# Fitting a helical minibinder to methylmalonyl-CoA epimerase

The binder covers a patch of methylmalonyl-CoA epimerase from Nitrosarchaeum sp. where a helix lies beside an extended run of strand and loop. This surface mixes nonpolar side chains, charged groups and exposed backbone.

Target sequence: MMKLHHIGIVVSKISESFPEITKYIKFDETTIPSLITSQKVNVCFLKIGEIKLELIEPIGDDSPVTNFAQKGGGFHHLCFEVPNLRKQLDEFVNNGARVIVEPVKGFEDRLTAFVLFNMVHTKMNLIELAEPRKL

Starting minibinder, 74 residues: SEVLEVLLHALKPVAEKVEGITDPSIKAQAQQAIKDMRREVKRILEEAPEEEKDEVLREAWERFLARLRRIKAQ

The predicted pose of the binder on its target:
Amino acid sequence: MMKLHHIGIVVSKISESFPEITKYIKFDETTIPSLITSQKVNVCFLKIGEIKLELIEPIGDDSPVTNFAQKGGGFHHLCFEVPNLRKQLDEFVNNGARVIVEPVKGFEDRLTAFVLFNMVHTKMNLIELAEPRKL
Amino acid sequence: SEVLEVLLHALKPVAEKVEGITDPSIKAQAQQAIKDMRREVKRILEEAPEEEKDEVLREAWERFLARLRRIKAQ
Repeated sequence: MMKLHHIGIVVSKISESFPEITKYIKFDETTIPSLITSQKVNVCFLKIGEIKLELIEPIGDDSPVTNFAQKGGGFHHLCFEVPNLRKQLDEFVNNGARVIVEPVKGFEDRLTAFVLFNMVHTKMNLIELAEPRKL
Repeated sequence: SEVLEVLLHALKPVAEKVEGITDPSIKAQAQQAIKDMRREVKRILEEAPEEEKDEVLREAWERFLARLRRIKAQ
């Protein structure tokens, strides 16, 4: 069962963006910044209802999101939680998606991957897949 | 640190919500949770090794959220 987990938003600094967005939106809960070593980013989750926004800040010049952040940032990706990452990746690849980041430990110590859909009329092709959090 | 800055920003809306609680017992418990969290932040800043402070702050924040959920579930 695929479930939308979060909408990823790249920012320059979480400490600047967090008070800015929370001025307008009253989130149910928030985390504080956490490092994702494999992706070279800090992330912060802002929960409203069943959905989370993920604020994503690059760490270092070699982060995959550094250039995007420097150009003003913004919407980056959707993340879906899936019960079996490998199975879902195979299904997406069979439908023409391309794996961008092979399975690796990501946010909340979850197994994660990134894929690029091949949609031409719907320009929302960058997708993260994450397995459920293990305690 | 950025973790501390965001934590302090995140406490503000929580404190505002807590002041709006109408049940006096629930409000008092939530107010105490906030006081305990602020004390814990001070302790972490004074006592934790510098390289561990951010992770200890994250762990304390998660415990704080869990405590608030338990208070709200009453």

All structures and effects described here come from computation, with no experimental measurement behind them.

At the start, binder helix 1 lies against target I14, S15, F18 and P19 and reaches the target loop at I32 and P33. Binder helix 3 follows the target from E29 to S34. Each mutant is made from, and compared with, the template, meaning the best design so far. Mutations are always in the binder, and target residues are identified as such.

## The binder's two contact helices

What happens with L7G and H9Y in helix 1 and L65N in helix 3? The modelled interface improves, and this mutant becomes the template. Where L65 only grazes the target, N65 rests against target E29 and hydrogen-bonds to the backbone of target T30. Y9 keeps histidine's contacts with target F18 and P19, while G7 largely gives up target I32. Elsewhere, binder P13 meets target T22 and binder E16 pairs with target K26. An amide suits exposed backbone, so N65 may help, but no mutation is tested alone.

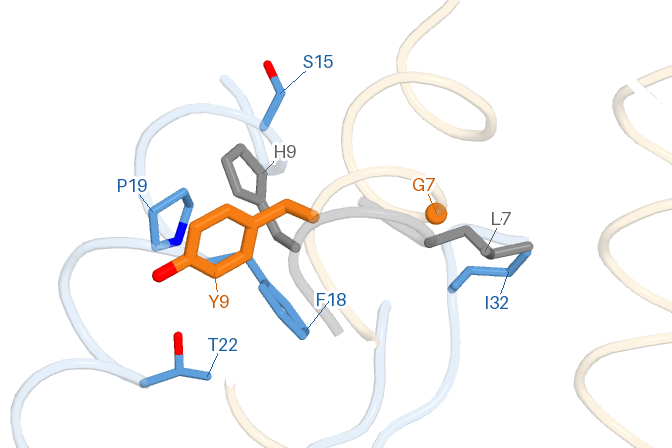
H9Y and L7G near target F18, P19 and I32, with old side chains in gray, new ones in orange and target residues in blue. Dashes in these pictures mark polar contacts in a single prediction; the discussion ignores those that don't recur across predictions.

How do V3I and K17R, both in helix 1, affect the design? They are predicted to impair binding. V3 touches target I32 and P33, but I3 retains only the proline. R17 exchanges lysine's salt bridge with target D28 for hydrogen bonds to the backbone of target F27 and D28. Binder E2 also loses its salt bridge with target K13, and binder V6 leaves target I32, suggesting that even conservative changes can shift this helix.

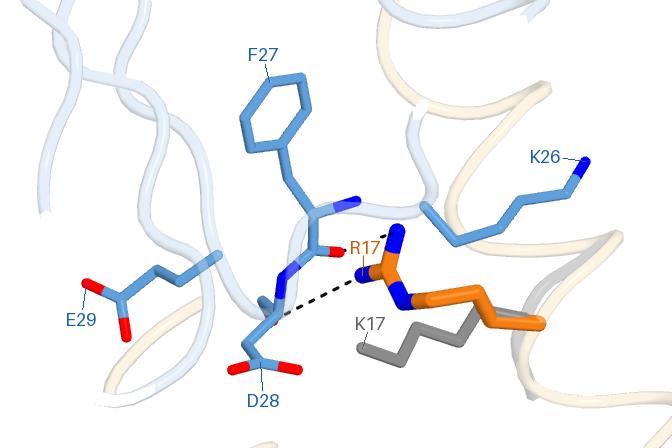
K17R beside target F27 and D28.

What follows from Y9I and E16R in helix 1 with R58H in helix 3? This mutant is expected to be a weaker binder. I9 touches target S15 and P19 but loses target F18. R16 bonds to the backbone of target T22, replacing the salt bridge to target K26. H58 preserves arginine's contacts with target I32, P33 and S34, so the cost may lie in helix 1, where E2 also loses its bonds to the target K13 and S15 side chains.

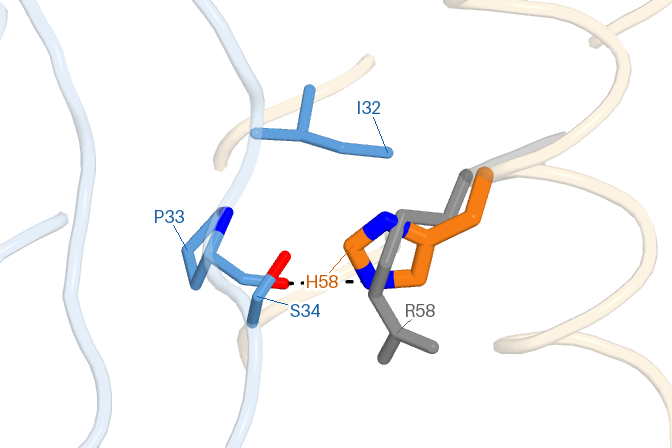
R58H alongside target I32, P33 and S34.

## Along the target's strands and loop

What do R69M and K72Y do near the end of helix 3? The modelled interface deteriorates sharply. In the template, R69 forms a salt bridge with target E29, and K72 hydrogen-bonds to the backbone of target D28. The mutant cannot be placed reliably, so its contacts are unknown. Removing positive charge beside these acidic residues is a plausible cause.

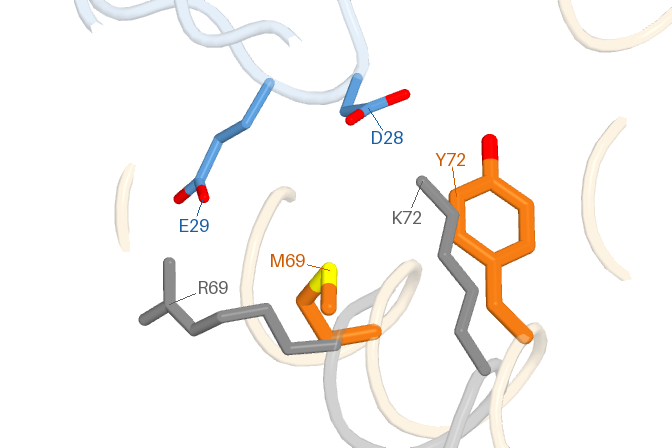
R69M and K72Y with target D28 and E29.

How does the design respond to Y9N with R58K? A large reduction in affinity is expected. The small, polar N9 only brushes target F18 and loses target P19. K58 still lies against target I32, but lacks arginine's contact with target S34 and its hydrogen bond to the target P33 backbone. Keeping the charge at 58 does not keep these interactions, though either mutation could explain the decline.

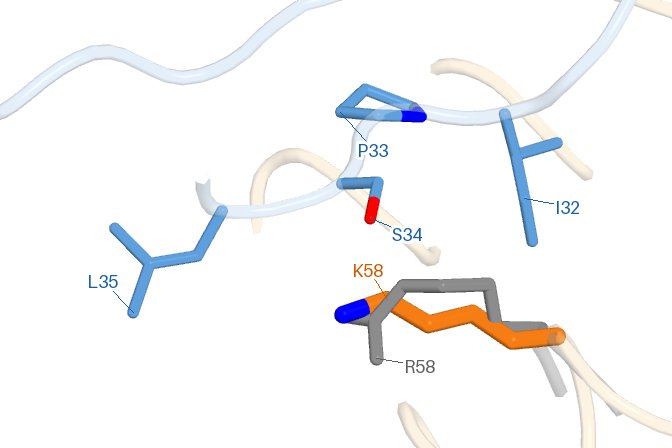
R58K next to target I32, P33, S34 and L35.

And if V3A in helix 1 accompanies R69L in helix 3? The pair is predicted to impair binding severely, and no dependable bound arrangement emerges. Alanine offers less surface than valine to target I32 and P33, while leucine cannot form arginine's salt bridge with target E29. Both mutants lacking R69 fare badly, which suggests that its charge matters, although each carries another mutation.

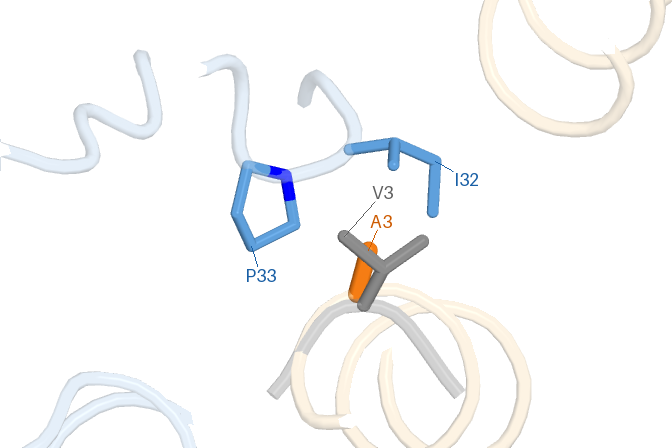
V3A near target I32 and P33.

What comes of combining V3I with Y9V? The result is expected to be a much weaker binder. This time I3 keeps both target I32 and P33, but V9 scarcely reaches target F18 and loses target P19. Binder E2 again loses its bonds to the target K13 and S15 side chains. Taken with I9 and N9, this suggests that position 9 needs a broad ring to span that pair of target rings.

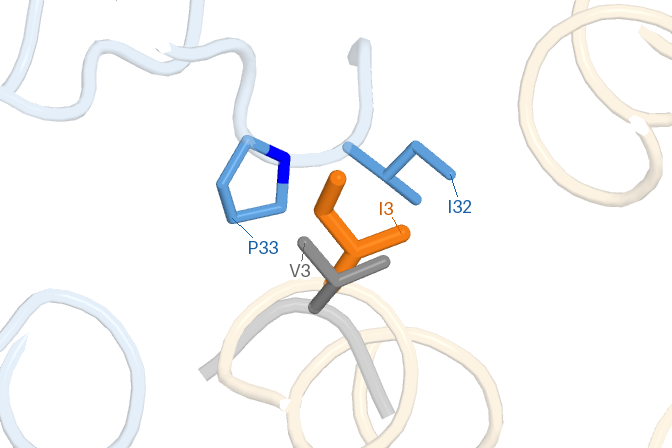
V3I beside target I32 and P33.

## Helix 1 and its neighbours

What is the effect of P13L in helix 1 and A30G in helix 2? They are predicted to improve binding greatly, and both enter the template. Binder L13 contacts target T22, as proline does, while binder position 30 has no lasting target contact before or after. Binder E2 gains contacts with target I14 and S15 but stops touching target E57. Binder E5 loses its hydrogen bond to target S15, and V6 loses target I32.

These exchanges do not explain so large a gain. Proline lacks the backbone NH that a helix uses for hydrogen bonding, so leucine may steady helix 1, but its effect cannot be separated from that of A30G.

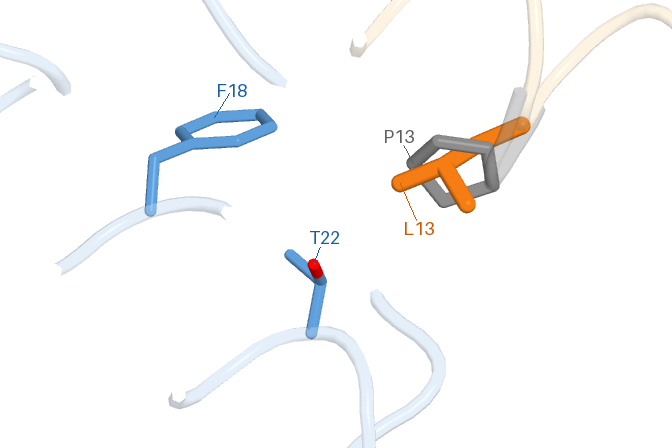
P13L near target F18 and T22.

How does this template take E2V, K17H and K72D? The modelled interface deteriorates markedly. E2 hydrogen-bonds to the backbone of target I14 and S15 and to that serine's side chain, whereas V2 merely touches target P33. H17 and D72 lose the lysines' bonds to the backbone of target F27 and D28, respectively. Polar anchors thus disappear across the site, and D72 may also be repelled by the acidic target strand.

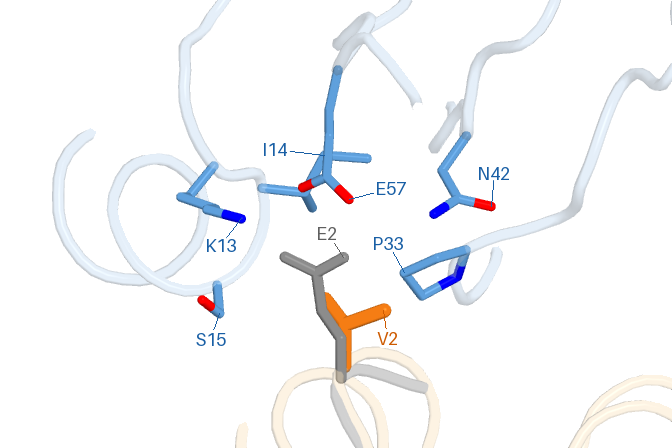
E2V among target K13, I14, S15 and P33.

What about G7R and Y9F in helix 1, together with W61Y in helix 3? They are expected to reduce affinity substantially. In the template, W61 hydrogen-bonds to the target T30 backbone and lies over target T31 and I32, with G7 close to the same isoleucine. The mutant's placement is uncertain. Arginine may crowd this spot, or tyrosine may fail to match tryptophan's reach, and the part played by F9 cannot be judged.

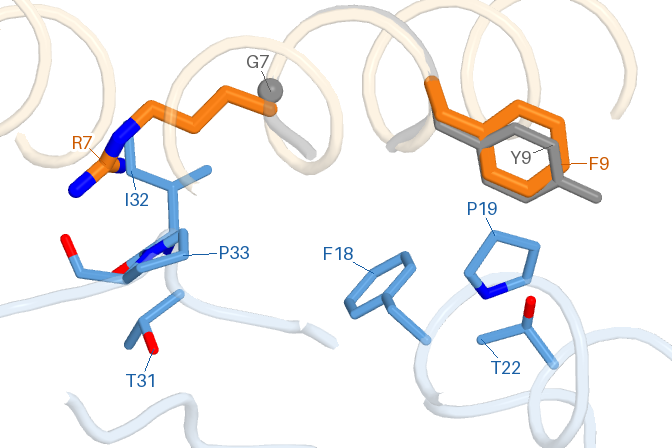
Y9F and G7R, with the mutant laid onto the template's pose, near target F18, P19 and I32.

Where do E2K, L13F and K17A, all in helix 1, leave the design? It is expected to be a far weaker binder. K2 gains a salt bridge with target E57 but gives up the hydrogen bonds at target I14 and S15. Binder F13 reaches target K26 as well as T22, while A17 loses the target F27 backbone. Although E2 sits near a like charge, the new charge pair apparently cannot make up for the combined losses.

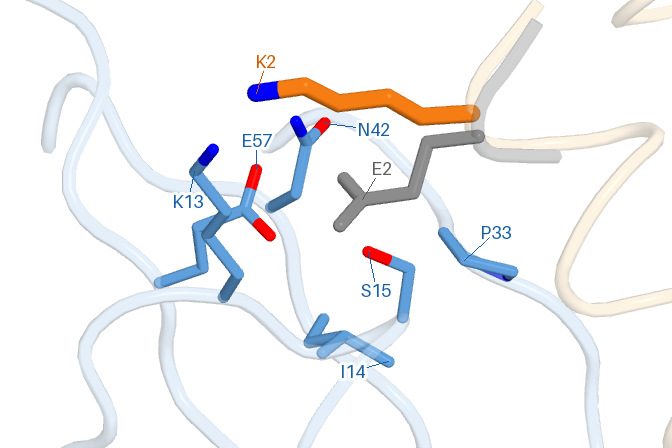
E2K with target I14, S15 and E57.

## Helix 3 against the target backbone

What happens when helix 3 receives L57F, N65W and K72R? A large impairment of binding is predicted. Binder F57 keeps leucine's contact with target I32. W65 still touches target E29 but loses the bond to the target T30 backbone, and R72 only skims target D28 and E29. Binder R58 and W61 also lose target S34 and T31, respectively, so the added bulk may disturb how the helix sits.

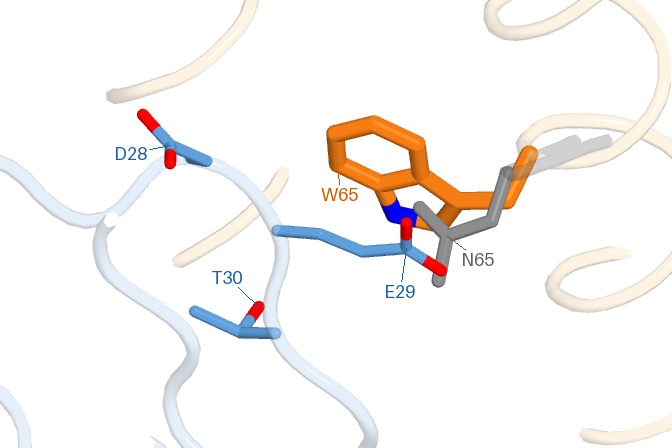
N65W beside target D28, E29 and T30.

Do Y9F, N65Q and K72M change the picture? They are expected to reduce affinity. F9 retains target F18 and P19, so those contacts do not require tyrosine's hydroxyl. Q65 and M72, however, lose the hydrogen bonds to the backbone of target T30 and D28. These losses are the likelier cause: glutamine's extra methylene may misplace its amide, and methionine has no side-chain donor.

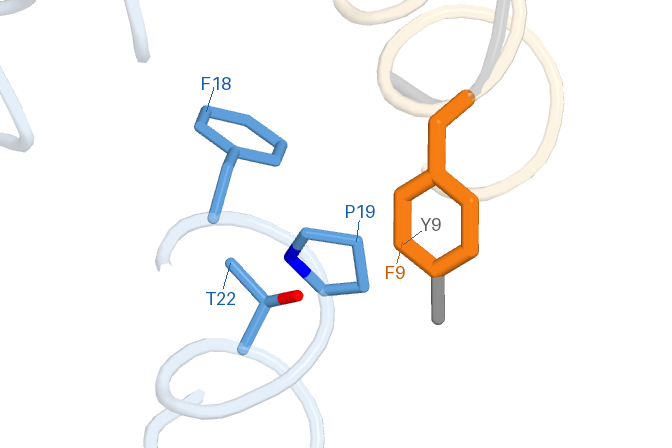
Y9F near target F18, P19 and T22.

How does G7L paired with W61R fare? The modelled interface deteriorates severely, leaving no trustworthy view of the new contacts. A flexible, charged arginine is probably a poor substitute for the flat ring covering target T31 and I32. Leucine occupies position 7 in the starting design, which points suspicion toward W61R without isolating it.

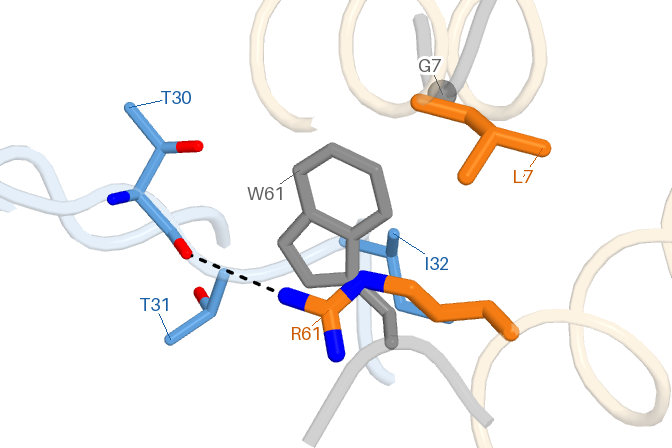
W61R and G7L with target T30, T31 and I32.

What results from E5T in helix 1 plus R58F and W61I in helix 3? This mutant is expected to be a much weaker binder, and its position on the target is unresolved. E5 touches target S15 in the template, while R58 and W61 bond to the backbone of target P33 and T30. Neither phenylalanine nor isoleucine can supply such side-chain bonds, suggesting that this stretch needs more than nonpolar cover.

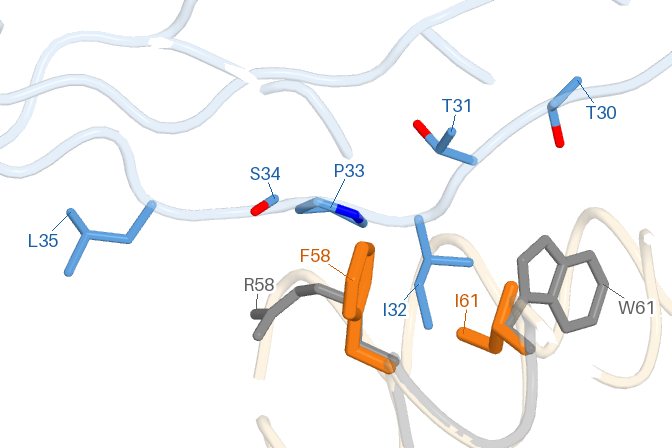
R58F and W61I, with the mutant superimposed on the template's pose, along target T30 to L35.

What does L13F do in combination with R58V? Together they are predicted to impair binding strongly. Binder F13 again adds target K26 to its contact with target T22. V58 keeps target I32 but loses target S34 and the P33 backbone, and binder L57 leaves target I32. The short valine is a plausible cause, although both mutants containing F13 do badly, so the ring may share the blame.

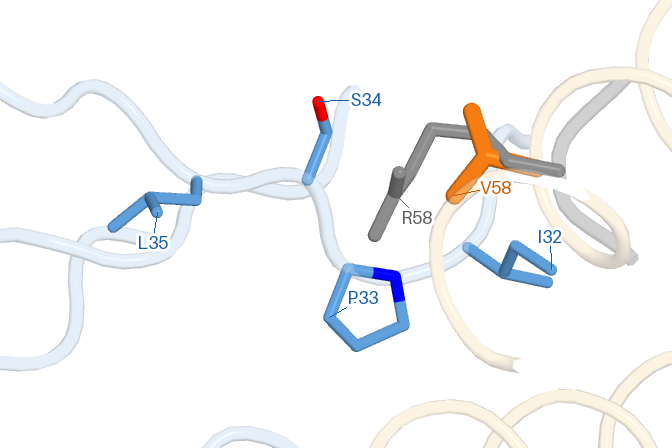
R58V facing target I32, P33 and S34.

## The start of the target helix

How do E2W and V6L behave near the beginning of helix 1? A steep reduction in affinity is expected. In the template, E2 supplies hydrogen bonds and V6 nestles among target I14, S15, F18 and P33. The mutant yields no reliable complex. Loss of the carboxylate, crowding by larger side chains, or both could account for this.

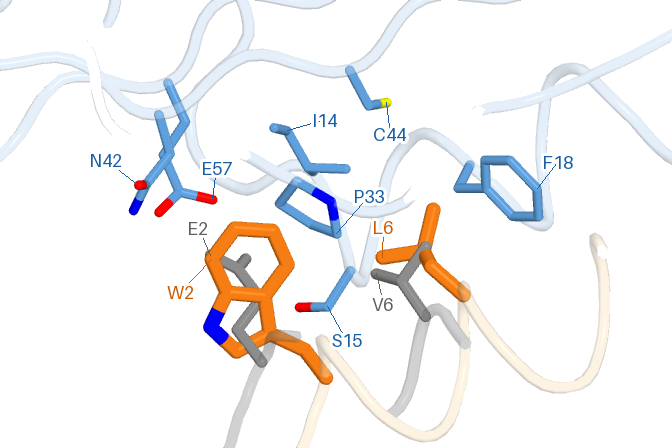
E2W and V6L amid target I14, S15, F18 and P33.

What if E2D and K17E in helix 1 join R58K in helix 3? The modelled interface deteriorates greatly. D2 forms a salt bridge with target K13 and still touches target S15, but lacks glutamate's hydrogen bonds, perhaps because it is shorter. E17 loses the target F27 backbone. K58 bonds to target S34 while giving up target I32 and the P33 backbone, and binder L57 loses that isoleucine too. Length and shape appear to matter at 2 and 58 even when charge is preserved.

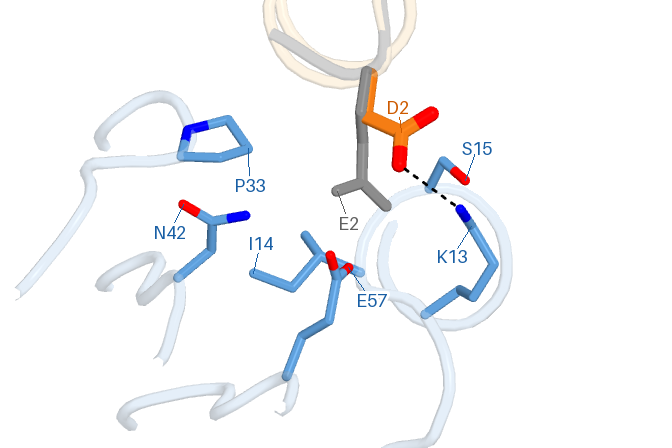
E2D near target K13, S15 and E57.

## What this surface wants from a binder

The best design overall carries L7G, H9Y, P13L, A30G and L65N, and is expected to be a much stronger binder than the starting design.

Final sequence: SEVLEVGLYALKLVAEKVEGITDPSIKAQGQQAIKDMRREVKRILEEAPEEEKDEVLREAWERFNARLRRIKAQ

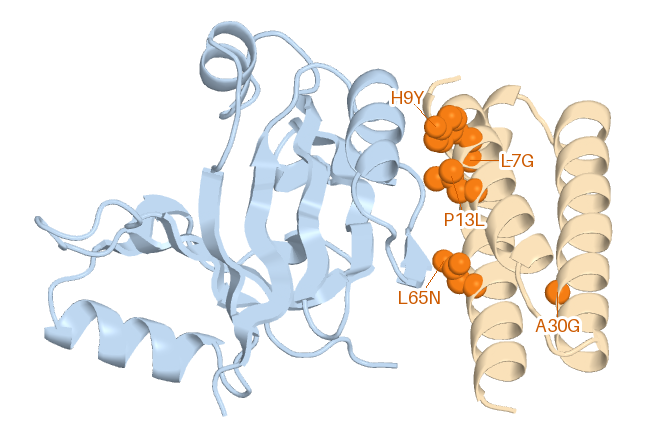
The whole final complex, with the target in pale blue, the binder in pale orange and side chains that differ from the start as orange spheres.

The predictions favor a nonpolar centre surrounded by hydrogen bonds to the target backbone. Because the mutations come in groups, preferences at single positions remain inferences.

On binder helix 1, they favor glutamate at 2 for target I14 and S15, compact valines at 3 and 6 beside target P33, and an aromatic ring at 9 over target F18 and P19. Leucine at 13, introduced together with glycine at 30, faces target T22, and lysine at 17 reaches the target F27 backbone.

On binder helix 3, they favor L57, R58 and W61 around target I32, with the arginine and tryptophan also bonding to backbone. A short amide at 65 suits the target T30 backbone, and positive side chains, R69 and K72, suit target E29 and D28.

The predictions disfavor removing the ring at 9, replacing R58 or W61, enlarging N65, and stripping positive charge from the end of helix 3. Proline within helix 1 is probably best avoided too. Throughout, they favor preserving hydrogen bonds to the target backbone over trading them for a new salt bridge or extra bulk.